Side-chain swaps in a minibinder against an S26 family signal peptidase

Target sequence: MPLRLFRVTGHSMCPYLNDGDYVVTRRCTADALREGDVIAVAHQRLGPIIKRIAAIQAGHTLQLAGDNSAASTASECIGAVPGASVLGRVVWRIRR

Starting binder sequence: SEPERIEGRIAAGVDRFSDPEDILSLDKFRLALADPAAREGILDEHIRRFGPRWPAAAERLKAFYQSDAAIRRLLAQIQRNTLIN

Structure prediction before any mutation:
């Protein structure tokens, strides 16, 4: 499965990911996603974001959260996302 | 189980991957992101560790290392691939 490299900007995943860190993602199908995975997702309103899967609901609807609650976008602003919008799951971090 | 699944899904380093295509991709990412002075060391490490088993992938990494155009293309892709928190 193809690997992609993304640069992370912002603080919502601190201390797991800091601003300016890089992540490597593996492309995956929605049914391969698990609670606790960190994912890159193409959000309809916010564009490409990175968040942790807090819960998976029926039909692969994903509830997302940042690791840094003080810096995270509020849950009603993020909303639930379909599993089909996932760009990939994080498999490796590259810290600067 | 949830703890094992979560832990096993995020690799700690490039040597935790077993597919030569994945290892090659990771070392291309490391090489492109490194300071230029550090790039030869990354190539040499890959050749030492993975070259005996996967010499074709090691030759592809060497070709990538030798190509300023290939490195610039990857860096340009990285600049466009930004995730917002």
């Amino acid at each position: 499965m193809p690997l992609r490299l993304f640069r992370v900007t912002g603080h919502s995943m601190c201390p797991y990911l800091n601003d300016g860190d890089y992540v490597v993602t593996r492309r995956c199908t929605a049914d391969a996603l698990r609670e606790g995975d960190v994912i890159a997702v193409a959000h309809q309103r916010l564009g490409p974001i990175i968040k942790r899967i807090a819960a998976i609901q029926a039909g692969h609807t994903l509830q997302l959260a940042g690791d840094n609650s003080a810096a995270s976008t509020a849950s009603e602003c993020i909303g639930a996302v379909p599993g089909a919008s996932v760009l990939g799951r994080v498999v490796w971090r590259i810290r600067r | 189980s949830e703890p094992e699944r979560i832990e096993g899904r995020i690799a700690a380093g490039v040597d935790r991957f077993s597919d030569p295509e994945d290892i090659l991709s990771l070392d291309k990412f490391r090489l492109a992101l490194a300071d230029p002075a550090a790039r030869e060391g990354i190539l040499d490490e890959h050749i030492r560790r993975f070259g005996p088993r996967w010499p074709a992938a090691a030759e592809r990494l060497k070709a990538f290392y030798q190509s300023d155009a290939a490195i610039r293309r990857l860096l340009a892709q990285i600049q466009r691939n930004t995730l917002i928190n």

The target comes from an S26 family signal peptidase of Gammaproteobacteria, and the binder has 85 residues. Every structure and effect described here is predicted, and none rests on a binding measurement.

The site has two main parts. The binder's tail, residues 81 to 85, forms backbone hydrogen bonds with target Arg7, Thr9, Pro48 and Ile50, and ends against the target loop from Gly10 to Met13. The binder's helices cover a largely hydrophobic face that includes target Leu3, Leu5, Tyr22, Val24 and Trp92. Each mutant is made from the running best, initially the starting design, and compared with it.

1. Glu40Arg gives a far poorer predicted binder. Binder Glu40, in helix 3, has no lasting contact with the target, yet with arginine there the model cannot place the binder reliably. The contacts do not explain this, though reversing a charge may disturb the binder's own fold.

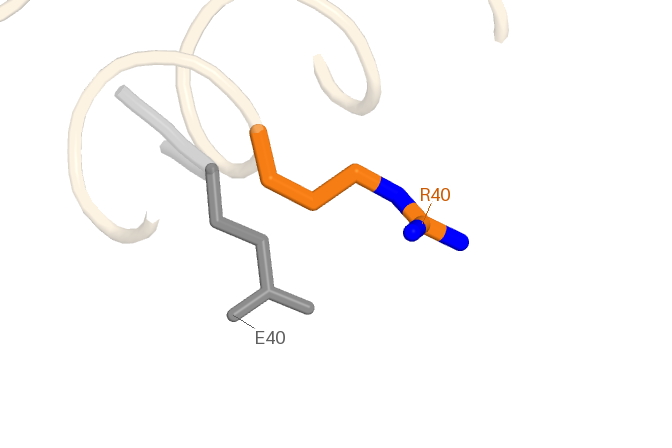
Glu40Arg is shown with no target residue in range; close-ups colour the old side chain gray, the new one orange and target residues blue. In every panel, a dashed line is a polar contact in that particular model; only those that persist from model to model count as bonds in the text.

2. With Asp22Gly, the design is much less likely to bind, by the model. Binder Asp22, in helix 2, rests against target Leu3 and forms a salt bridge with target Arg26. The mutant has no dependable pose. Glycine offers no charge to pair with arginine, and its flexibility may also weaken the helix.

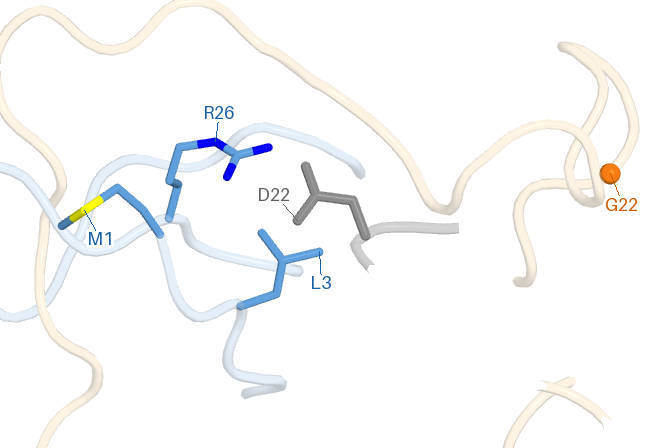
Asp22Gly is shown with target Met1, Leu3 and Arg26.

3. Leu26Asn makes a much poorer predicted binder. From helix 2, binder Leu26 nestles among target Leu3, Val24 and Trp92, whereas the mutant's placement is uncertain. Asparagine is similar in size but polar, and this oily patch probably cannot replace the hydrogen bonds its amide makes with water.

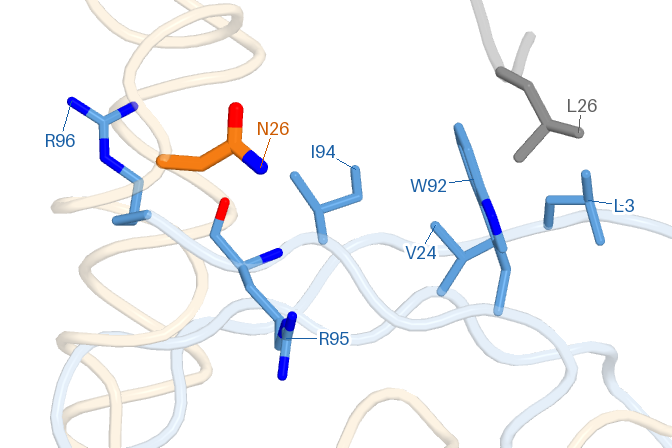
Leu26Asn appears among target residues including Leu3, Val24 and Trp92.

4. Leu83Gln leaves the design far less likely to bind, by the model. Binder Leu83, in the tail strand, fits against target Phe6, Ala40, Pro48, Ile49 and Ile50, while its backbone pairs with target Arg7 and Thr9. No convincing complex emerges with glutamine, suggesting that this pocket needs a nonpolar occupant.

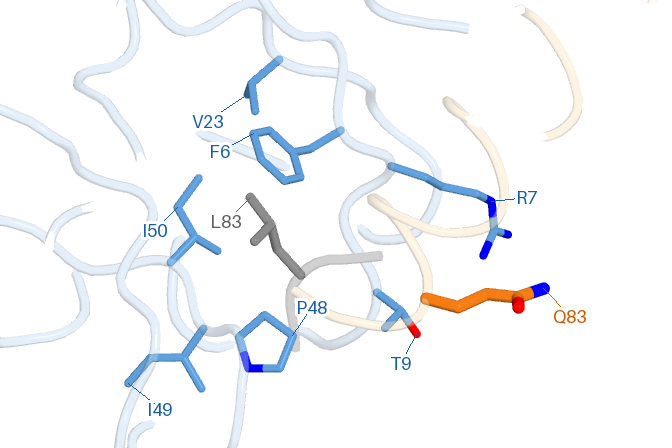
Leu83Gln is drawn with target residues including Phe6, Pro48, Ile49 and Ile50.

5. The Phe17Gly mutant is a far poorer predicted binder. Binder Phe17 reaches from a loop to target Val91. Glycine keeps no steady contact, and the binder adopts a different pose. The ring may help set the binder's orientation, by touching the target or by shaping its own loop.

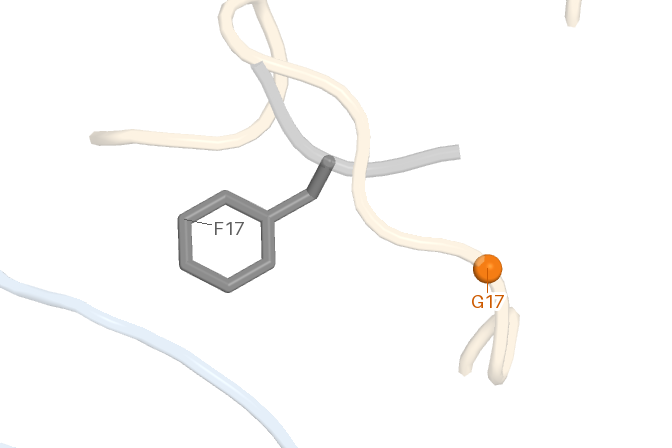
Phe17Gly is shown with the old binder laid onto the new pose and no target residue in range.

6. After Ala11Ser, binding is much less likely, by the model. Binder Ala11, in helix 1, makes no persistent target contact, so the interface does not explain why the mutant lacks a clear pose. Serine is more polar and less suited to helices, which could affect the fold.

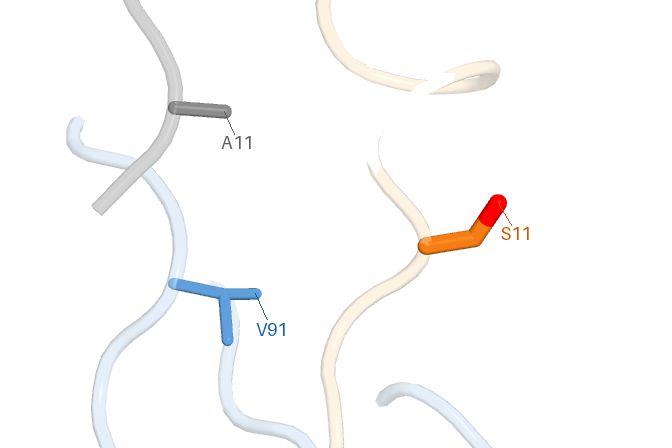
Ala11Ser is shown near target Val91.

7. Ala12Val also yields a far poorer predicted binder. Binder Ala12 is another helix 1 residue without a steady target partner, and the mutant cannot be placed with confidence. No lost contact accounts for this. Valine branches close to the backbone and might strain the helix or crowd its neighbours.

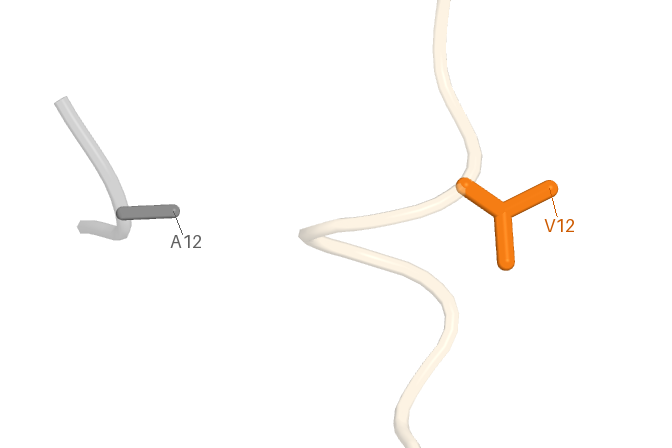
Ala12Val appears with no target residue close enough to draw.

8. Leu83Met makes the design less likely to bind, by the model, though the drop is smaller than with glutamine. Methionine touches only target Arg7, giving up leucine's pocket contacts and backbone pairing. Binder Asn81 also loses its contacts with target Phe6 and Arg7, and binder Ile84 its backbone bond to target Ile50. Hydrophobicity alone seems insufficient: leucine's branched shape probably helps seat the whole strand.

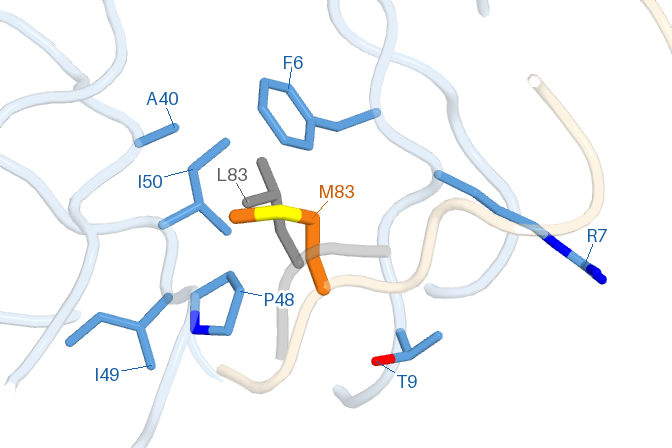
Leu83Met is drawn with target residues including Phe6, Arg7, Ala40 and Ile50.

9. Asn85Ser gives a better predicted binder. At the tip of the binder's tail, asparagine lies along target Gly10 to Met13 and hydrogen bonds with Thr9, Gly10 and Ser12. Serine keeps the backbone pairing with target Thr9 and the contact with Met13, and now bonds to the backbone of Thr9, Gly10, His11 and Ser12. Its short hydroxyl side chain appears to fit this loop more closely. This mutant replaces the starting design as the running best.

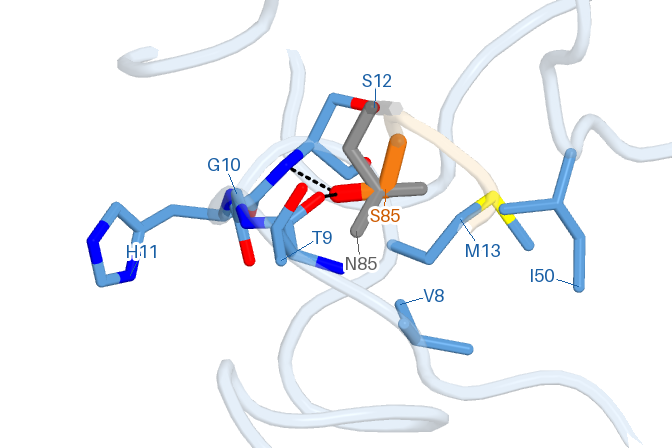
Asn85Ser is shown with target Val8 through Met13 and Ile50.

10. Asp22Trp produces a much poorer predicted binder. Tryptophan leans on target Leu3 and Arg26, but the salt bridge is gone. New contacts, from binder Pro3 to target Ile94 and from binder Ile6 to target Trp92 and Arg93, do not compensate. Since both glycine and tryptophan fare badly here, aspartate's negative charge is probably what matters.

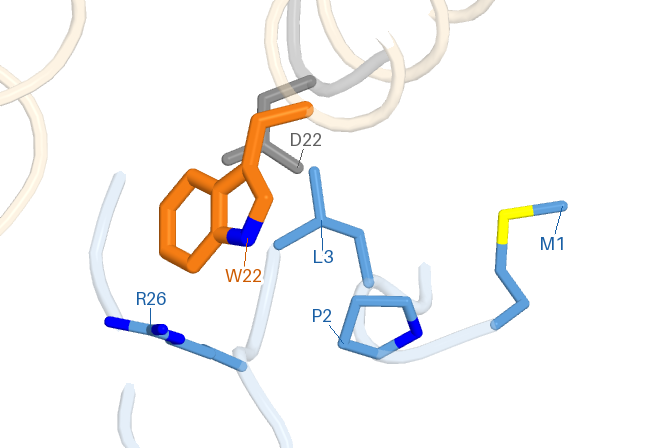
Asp22Trp appears beside target Met1, Pro2, Leu3 and Arg26.

11. The Leu74Phe mutant is far less likely to bind, by the model. Binder Leu74, in helix 5, has no regular target contact in the running best, and phenylalanine leaves the pose unresolved. The contacts offer no reason, although a bulky ring might disrupt packing between the binder's helices.

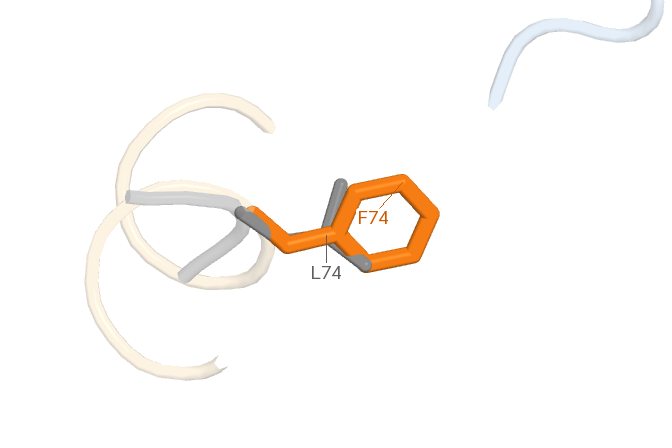
Leu74Phe is shown with no target residue in range.

12. Thr82Arg leaves the design about as likely to bind, by the model. In the tail strand, binder Thr82 touches target Thr9, whereas arginine sits near the like charge of target Arg7. A backbone hydrogen bond from binder Arg9 to target Arg89 also disappears. The position seems tolerant, perhaps because its neighbours anchor the strand. The swap is not kept.

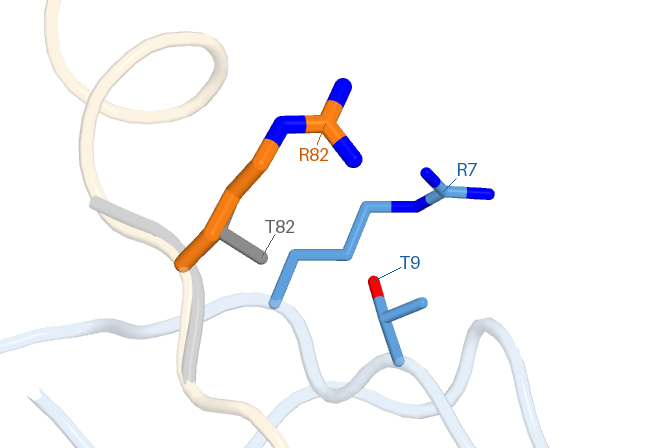
Thr82Arg is drawn with target Arg7 and Thr9.

13. Pro3Asp results in a far poorer predicted binder. Binder Pro3, at the start of helix 1, holds no steady contact with the target, and the mutant finds no reliable placement. The swap adds charge and frees the backbone, but the contacts leave the result unexplained.

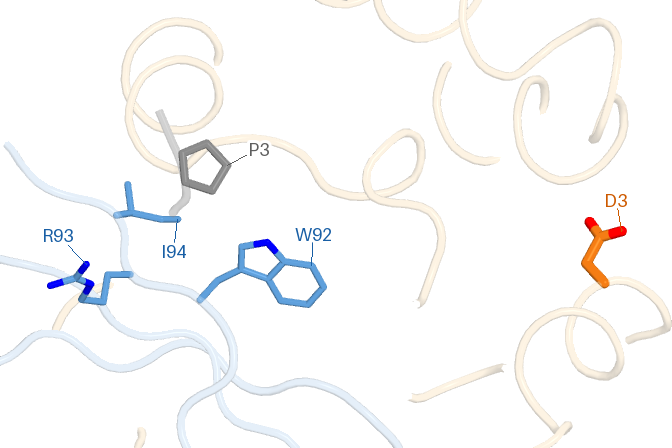
Pro3Asp is shown near target Trp92, Arg93 and Ile94.

14. With Leu33Ser, the model makes binding much less likely. In the running best, binder Leu33 of helix 2 meets target Leu5, Tyr22 and Ile94. Serine keeps the latter two but loses Leu5, and binder Arg9 lets go of target Ala32 and Arg34. Target Arg96 gains a bond to the serine's backbone and a salt bridge with binder Asp35. These polar gains apparently cannot offset the losses.

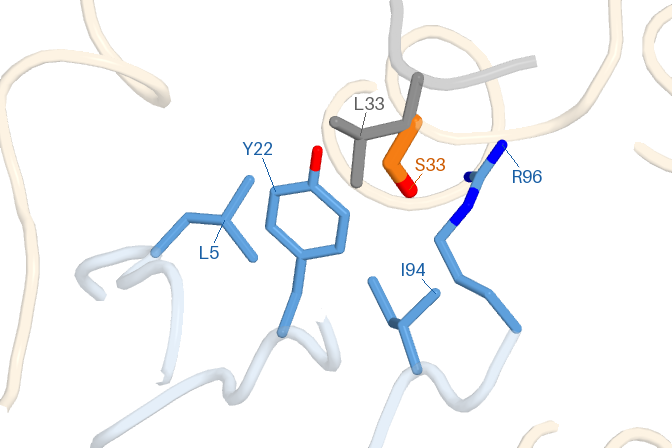
Leu33Ser appears with target Leu5, Tyr22, Ile94 and Arg96.

15. Arg9His gives a far better predicted binder. Binder Arg9, in helix 1, forms a salt bridge with target Asp37 and bonds to the backbone of Ala32, but lies close to the positive target residues Arg34 and Arg89. Histidine instead rests on target Ile94, and the pose shifts. Binder Glu2 now hydrogen bonds to target Tyr22, binder Ile6 touches that same tyrosine, and binder Arg5 nears the like charge of target Arg96. Binder Phe29 leaves target Val24, and binder Leu33 leaves target Leu5 and Tyr22. The smaller, mostly neutral histidine may relieve repulsion and let helix 1 settle more favourably. This mutant becomes the running best, retaining Asn85Ser.

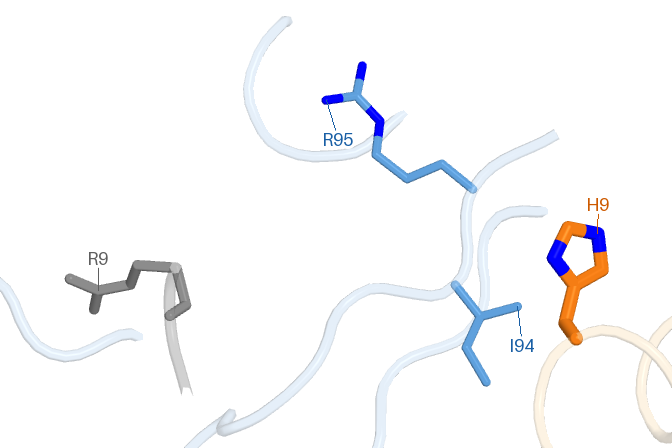
Arg9His is shown with target Ile94 and Arg95, the old binder laid onto the new pose.

16. Ser85Ile makes the design far less likely to bind, by the model. Binder Ser85 hydrogen bonds with the target backbone from Thr9 to Ser12, and with isoleucine no trustworthy pose remains. Unlike serine or asparagine, isoleucine has no polar side-chain group, and its branched bulk probably fits the loop badly. Serine stays.

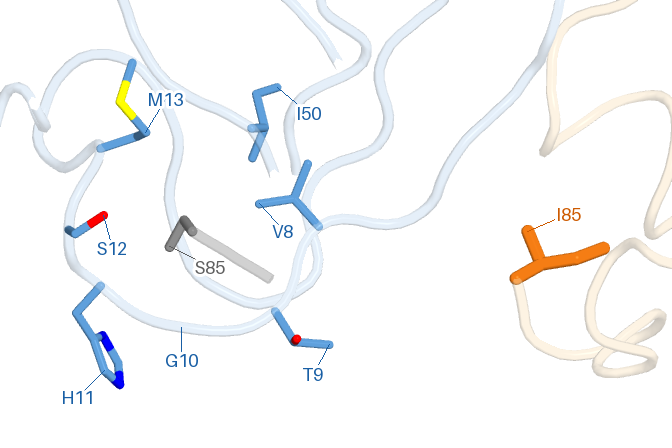
Ser85Ile is drawn with target Val8 through Met13 and Ile50.

The best design overall is Arg9His + Asn85Ser, a far better predicted binder than the start, with a confidently modelled interface.

Final binder sequence: SEPERIEGHIAAGVDRFSDPEDILSLDKFRLALADPAAREGILDEHIRRFGPRWPAAAERLKAFYQSDAAIRRLLAQIQRNTLIS

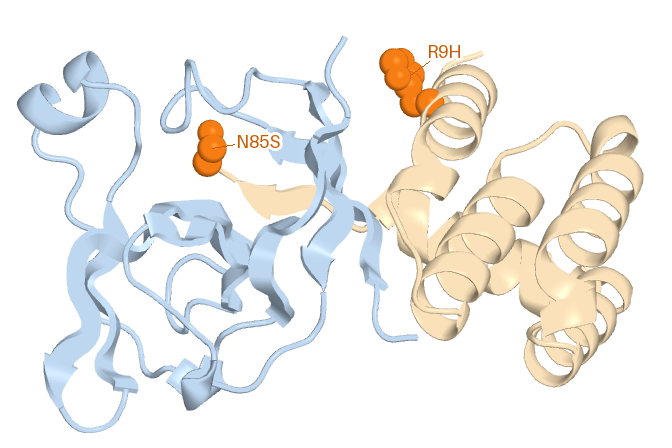
The whole final complex has the target in pale blue, the binder in pale orange and the side chains from Arg9His + Asn85Ser as orange spheres.

The predictions favor a binder whose tail pairs with the target backbone through Asn81, Leu83, Ile84 and Ser85. Position 83 does best with leucine in the pocket around target Phe6 and Ile50, ahead of flexible methionine and well ahead of polar glutamine. Position 85 prefers a small hydrogen-bonding side chain to a bulky hydrophobic one, while position 82 accepts threonine or arginine.

On the helical face, they favor aspartate at binder position 22 opposite target Arg26, leucine at 26 against target Leu3 and Trp92, and phenylalanine at 17 against target Val91 and Trp92. Binder Phe29 and Ile78 add hydrophobic contact with target Leu5, though neither is varied here. At position 9, histidine beside target Ile94 is preferred to an arginine among the target's own arginines.

The predictions argue against removing the salt bridge at binder position 22 or making Leu26 polar. The same holds for Leu33, at least in the earlier pose. They also caution against treating residues without target contacts as free to change, since the swaps at binder positions 3, 11, 12, 40 and 74 each give a far poorer predicted binder.